Designing a minibinder against FliJ

The target was FliJ from Geobacteraceae, a helical protein of the flagellar export machinery. The binder had 73 residues. Every structure and outcome here is a computational prediction, and none comes from an assay.

Target sequence: MAMAGPEFRLEQVLKFRKEVEKMHQLELATAKQQHETARERLRSEKALMERLAQECAQRQAGGIEAKDLQLYGDFTRRKAHEIQQLRDSLTTLEKAVHEKREALLVASKEKKALEVFKEKKMRDLRMEQLYKERAFLDEIAVQRGQK

Starting binder: MDEEIKIFLKPLDERNIDKSLEEAFKLLKKLKKMLKKGANDKEIQEALKALKKFLKKMDDYISDIEKEVLEEE

The site ran along the target's N-terminal helix, roughly P6 to E27, and included L114, F117 and K121 from a later helical stretch. The binder faced it with helices 2 and 3. Each step mutated the best design so far, the incumbent, and was judged against it.

Step 1. The mutations were F25V+V69W+E72S. In helix 2, F25 had touched target K15, F16 and E19; in helix 3, V69 had met P6, F117 and K121, and E72 had met P6. The variant was expected to weaken binding greatly. W69 reached more of the target, but V25 kept only E19 and S72 just grazed K121. Uncovering target F16 may have hurt, though no mutation was isolated.

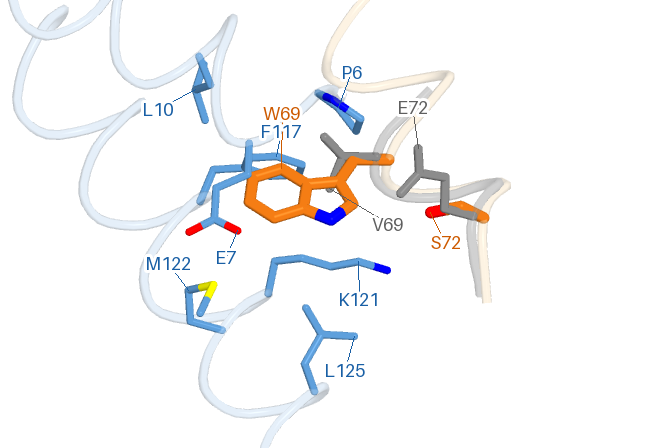
V69W and E72S near target P6, F117 and K121, with old side chains gray, new ones orange and target residues blue. Only one of the repeated predictions is pictured each time, with dashes for its possible hydrogen bonds; the description keeps to bonds found in a majority of the models.

Step 2. V69I lengthened the helix 3 valine beside target P6, F117 and K121. Predicted engagement of the target intensified, and this became the incumbent. I69 lay against F117 and K121. The extra carbon may have filled that spot better, though no added contact accounted for the gain.

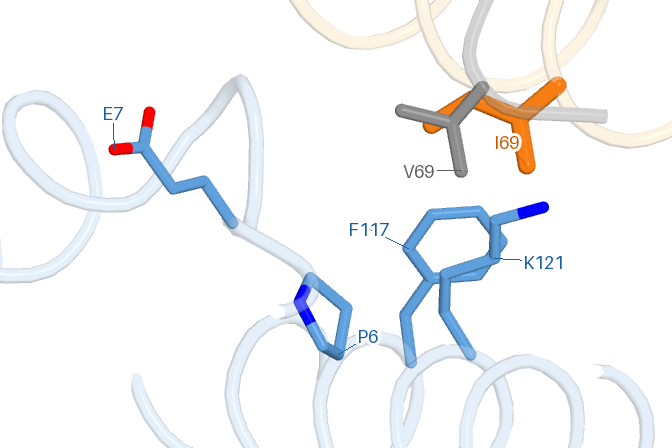
V69I with target P6, E7, F117 and K121.

Step 3. L35D+L51N replaced a helix 2 leucine touching target E27 and a helix 3 leucine touching F16 and M23. Computed binding deteriorated sharply, and no reliable pose emerged. Aspartate could have repelled E27, and asparagine was probably a poor partner for a greasy patch.

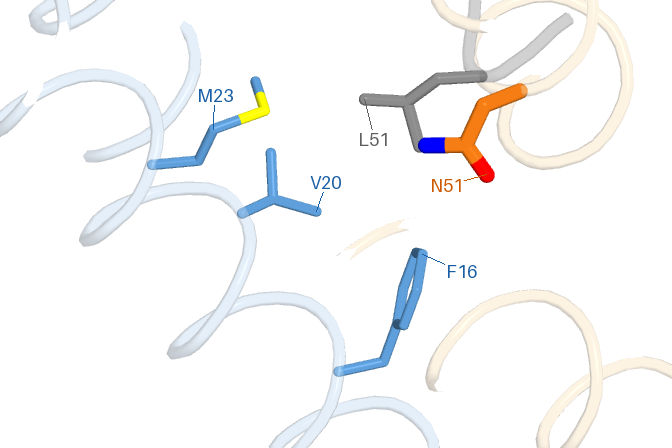
L51N laid onto the earlier pose, beside target F16, V20 and M23.

Step 4. I69Y put a ring where helix 3 met target F117 and K121. The variant was a weaker predicted binder. Y69 added P6 and E7, with a hydrogen bond to the E7 backbone, but neighbouring binder L70 lost F117. The bulky ring may have disturbed the local fit.

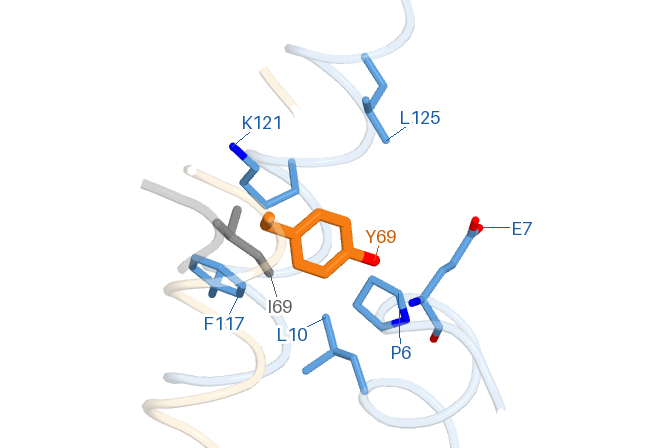
I69Y among target P6, E7, F117 and K121.

Step 5. M58L changed a helix 3 methionine resting on target V13 and F16. With it, modelled recognition deteriorated. L58 kept only F16, and binder L21 also lost V13. In this background, the shorter, branched side chain apparently left V13 less well covered.

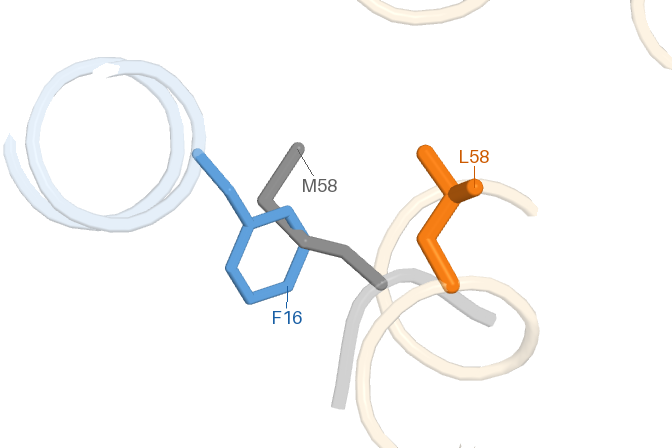
M58L near target F16, with the old binder laid onto the new pose.

Step 6. L51Y enlarged the helix 3 leucine beside target F16 and M23. It was expected to weaken binding severely. No trustworthy pose was found, suggesting that a large ring with a hydroxyl did not fit there.

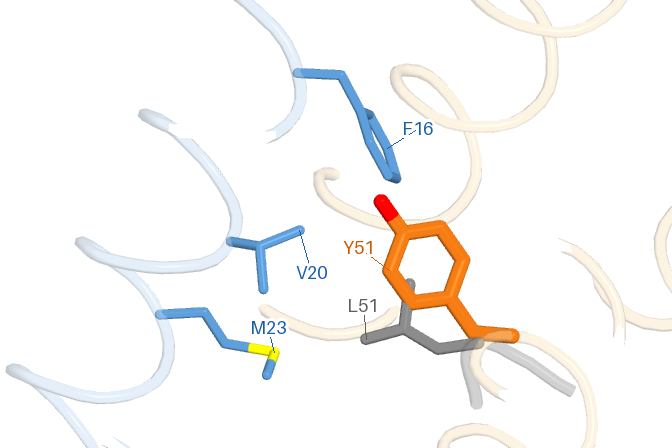
L51Y laid onto the earlier pose, near target F16, V20 and M23.

Step 7. L35Y+E73Y altered the helix 2 contact with target E27 and a terminal glutamate near D124. Predicted engagement persisted about unchanged, so the incumbent stayed. The pose shifted: Y35 met L26, A29 and T30, and Y73 met F117 and K121. Binder L21 and A24 lost contacts around target Q12 to F16, perhaps cancelling the gains.

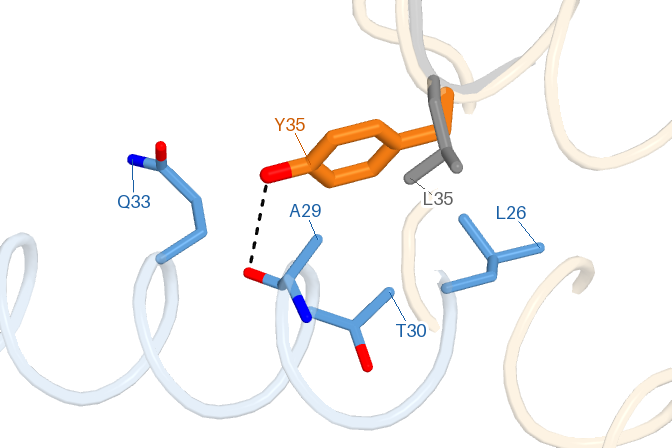
L35Y near target L26, A29 and T30, with the old binder laid onto the new pose.

Step 8. Next came L21N+L35I+I62G. In helix 2, L21 had covered target Q12, V13 and F16, and L35 had touched E27; in helix 3, I62 had bridged V13 and L114. Computed binding fell far below the incumbent's, with no dependable pose. Removing nonpolar bulk around V13 was a plausible cause, and glycine could also have destabilized the helix.

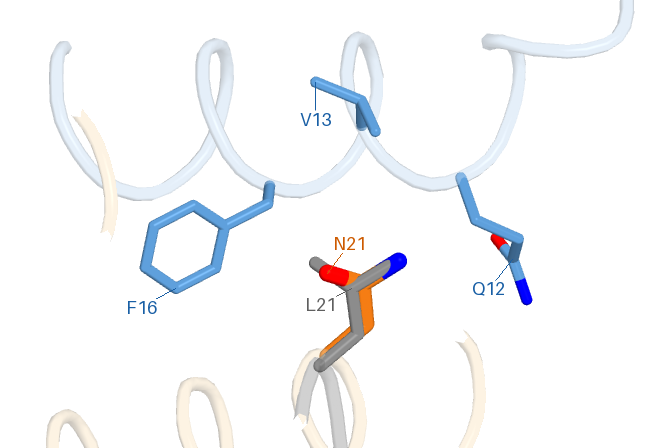
L21N laid onto the earlier pose, beside target Q12, V13 and F16.

Step 9. I62L swapped isomers where helix 3 touched target V13 and L114. The result was a weaker binder in the model. L62 held no consistent contact, and binder L21 lost V13. Shape, and not just greasiness, seemed to matter here.

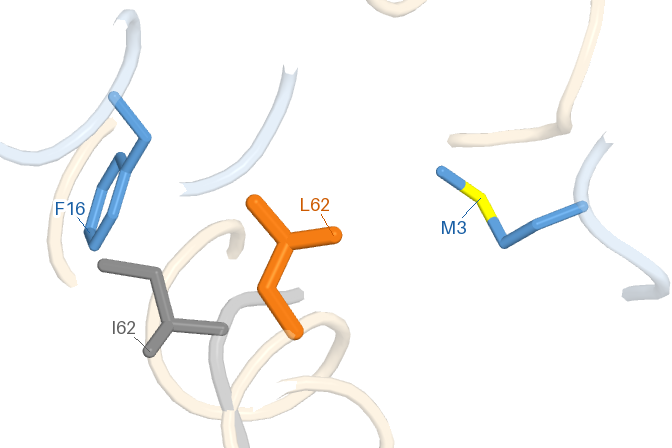
I62L with target M3 and F16, the old binder laid onto the new pose.

Step 10. L35I+E66K changed the helix 2 residue at target E27 and the helix 3 residue at F117. Predicted recognition improved, and both mutations joined the incumbent. I35 spread across M23, L26 and E27, K66 kept F117, and binder E72 gained a salt bridge to R9. Broader nonpolar contact may have helped, but the credit could not be divided.

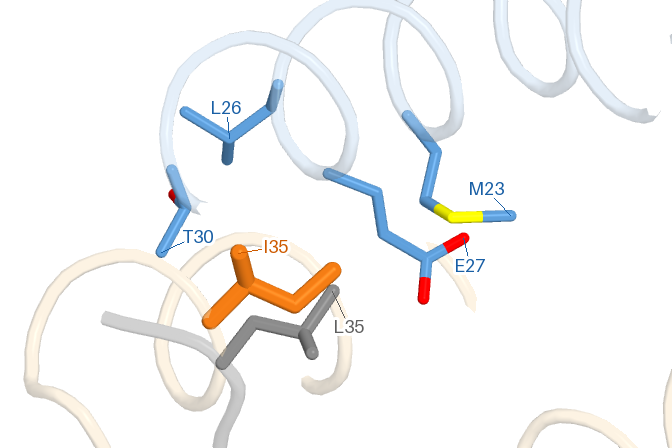
L35I with target M23, L26, E27 and T30.

Step 11. F25W+L31W+I35N all lay in helix 2, where F25 had touched target K15, F16 and E19, L31 had touched M23, and I35 had spanned M23, L26 and E27. The set was expected to weaken binding. W31 reached L26 and E27, but W25 lost K15 and N35 only brushed L26. The added bulk apparently did not make up for the lost fit.

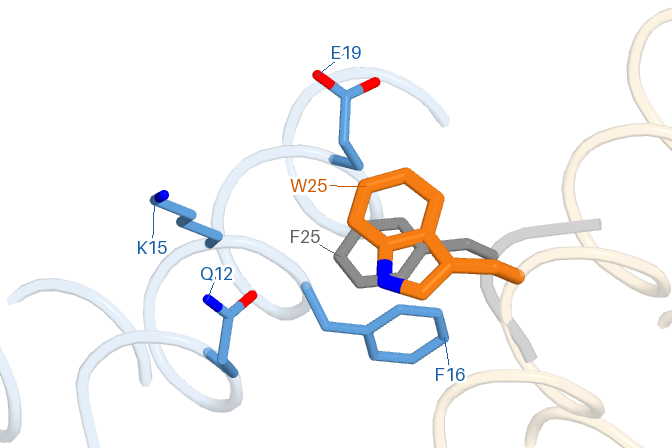
F25W beside target K15, F16 and E19.

Step 12. L28V+L48R changed a helix 2 leucine over target F16, E19, V20 and M23, and a helix 3 leucine at M23. Modelled engagement stayed about level, and neither was kept. V28 gave up V20. R48 formed a salt bridge with E27 but sat near K100, whose like charge may have offset it.

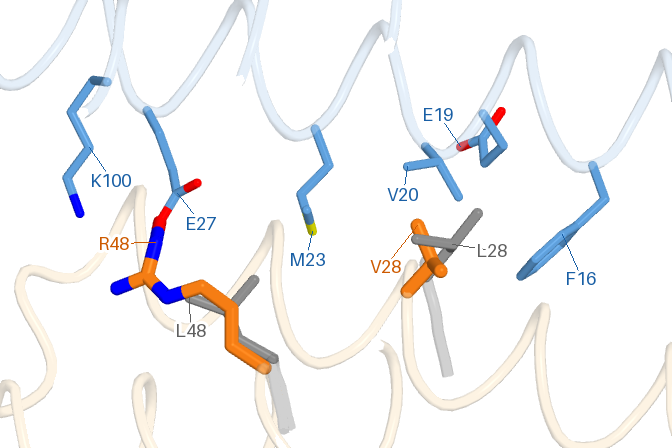
L28V and L48R with target F16, V20, M23, E27 and K100.

Step 13. E72D+E73D shortened the binder's last two residues, then salt-bridged to target R9 and K121 respectively. Computed binding held about steady, and the incumbent remained. Both bridges disappeared, so these probably exposed pairs seemed to contribute little.

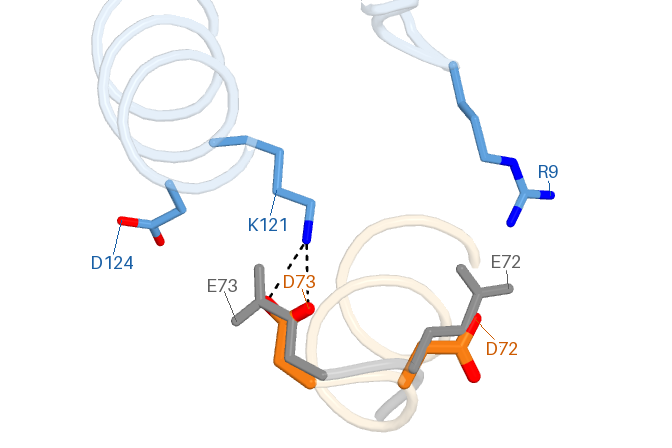
E72D and E73D near target R9, K121 and D124.

Step 14. F25I+I65R+E68Q altered the helix 2 ring over target K15, F16 and E19, and two helix 3 residues: I65, against R9 and L10, and E68, salt-bridged to R9. This was a much weaker predicted binder. I25 lost E19, while R65 and Q68 made no lasting contact. Adding positive charge near R9 while removing its acidic partner was a likely liability.

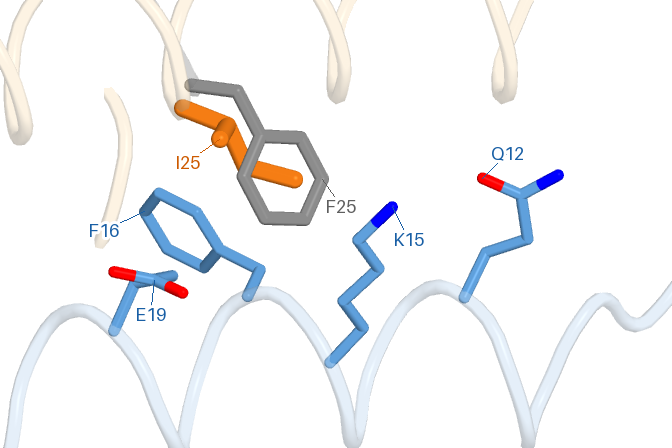
F25I beside target K15, F16 and E19.

Step 15. Then came I17F+L28V+M58L. In helix 2, I17 had lacked a stable contact and L28 had covered target F16, E19, V20 and M23; in helix 3, M58 had touched V13 and F16. Predicted recognition improved, making this the incumbent. F17 reached R9 and V13, V28 dropped V20, and L58 retained both partners. Binder Y61 gained a hydrogen bond to R9. Since M58L alone had hurt, the new ring may have compensated near V13, but it was never tested separately.

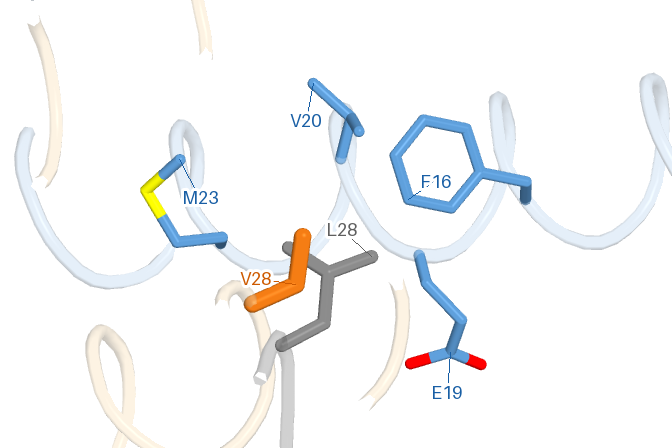
L28V with target F16, E19, V20 and M23.

Step 16. E14A+Q45E+I65L changed a loop residue touching target M3, a helix 3 residue without a regular partner, and the helix 3 contact with P6, R9 and L10. The set was expected to leave binding about as it was, and was not kept. A14 skimmed M3 and R9, and E45 stayed unengaged. L65 preserved its predecessor's contacts, suggesting either isomer fitted.

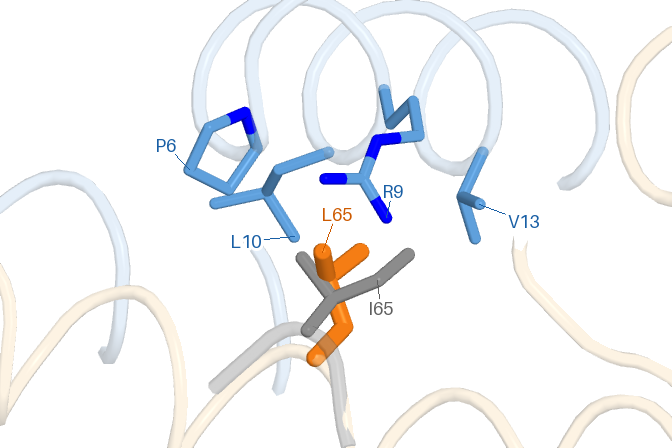
I65L with target P6, R9, L10 and V13.

Step 17. L55F+Y61R+L70F all sat in helix 3, where L55 had grazed target F16 and R17, Y61 had hydrogen-bonded to R9, and L70 had touched F117. Modelled engagement waned. F55 gained F16 and V20, but R61 lost its hold and F70 hardly met F117. Repulsion between R61 and target R9 may have contributed.

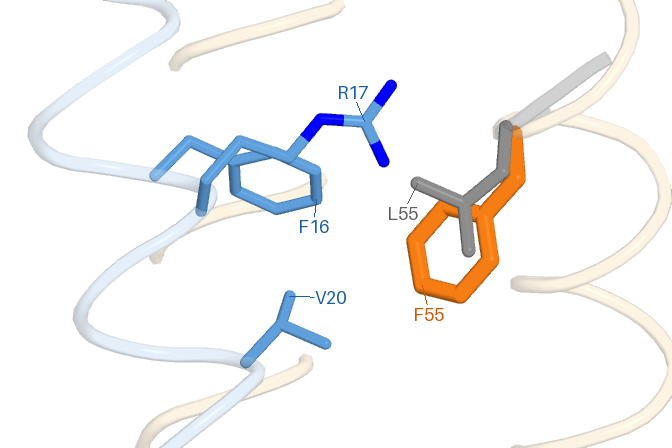
L55F beside target F16, R17 and V20.

Step 18. L21K+F25Y+L51F changed helix 2 residues at target Q12 and F16, and at K15, F16 and E19, along with the helix 3 contact to V20. Computed binding deteriorated greatly. K21 hydrogen-bonded to Q12 but left F16, Y25 hydrogen-bonded to the F16 backbone, and F51 met F16, V20 and M23. Polar groups and crowding around F16 may have outweighed these additions.

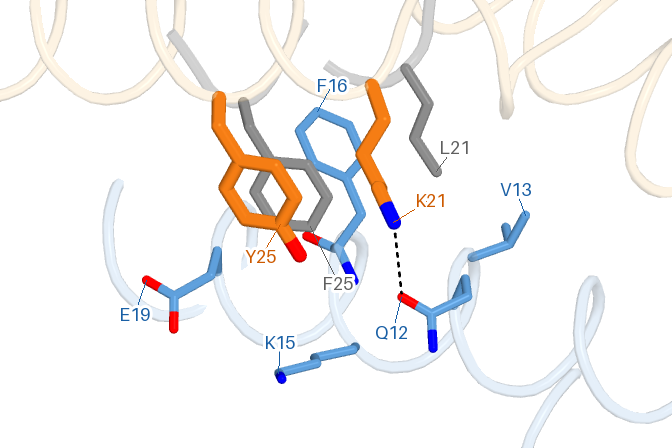
F25Y and L21K with target Q12, K15, F16 and E19.

Step 19. K57N+I69V+L70N lay in helix 3. K57 had no persistent partner, I69 had touched target P6, E7, L10, F117 and K121, and L70 had touched F117. The variant was an about equally effective predicted binder, so the incumbent stood. N57 stayed unengaged, V69 lost only L10, and N70 brushed F117 and K121. Isoleucine's earlier advantage was not evident in this combination.

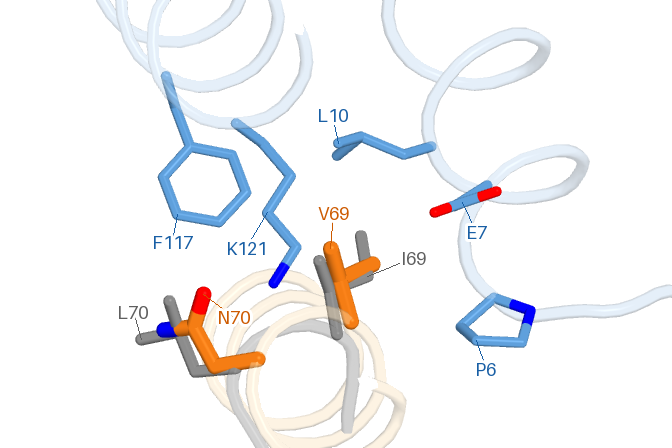
I69V and L70N near target P6, L10, F117 and K121.

The best design came from step 15 and carried I17F+L28V+L35I+M58L+E66K+V69I. Its predicted binding was far better than the start's, and its interface was modelled with confidence.

Final binder: MDEEIKIFLKPLDERNFDKSLEEAFKLVKKLKKMIKKGANDKEIQEALKALKKFLKKLDDYISDIKKEILEEE

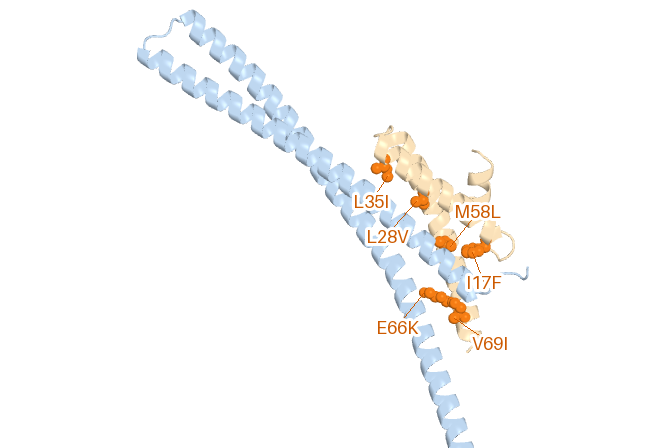
The final complex, with the target pale blue, the binder pale orange and side chains that differ from the start as orange spheres.

Overall, the predictions favored close nonpolar coverage of target V13, F16 and M23. On the binder, that meant F17, L21 and F25, aliphatic residues at 28, 35 and 51, and isoleucine at 62, with leucine at 58 favored only alongside other mutations. Toward target P6, L10 and F117, they favored isoleucine or leucine at 65 and isoleucine, or possibly valine, at 69. The best design also paired binder K32 with target E19, D59 with R17, and Y61 and E68 with R9, whereas the terminal salt bridges looked dispensable.

The predictions disfavored tyrosine at 51 or 69 and leucine at 62. On the weaker evidence of combined mutations, they also argued against replacing F25, putting polar residues at 21 or 51, putting small polar ones at 35, and placing arginine near target R9. Extra contacts and hydrogen bonds were no guarantee of better predicted binding; a snug fit along the nonpolar stripe seemed to count for more.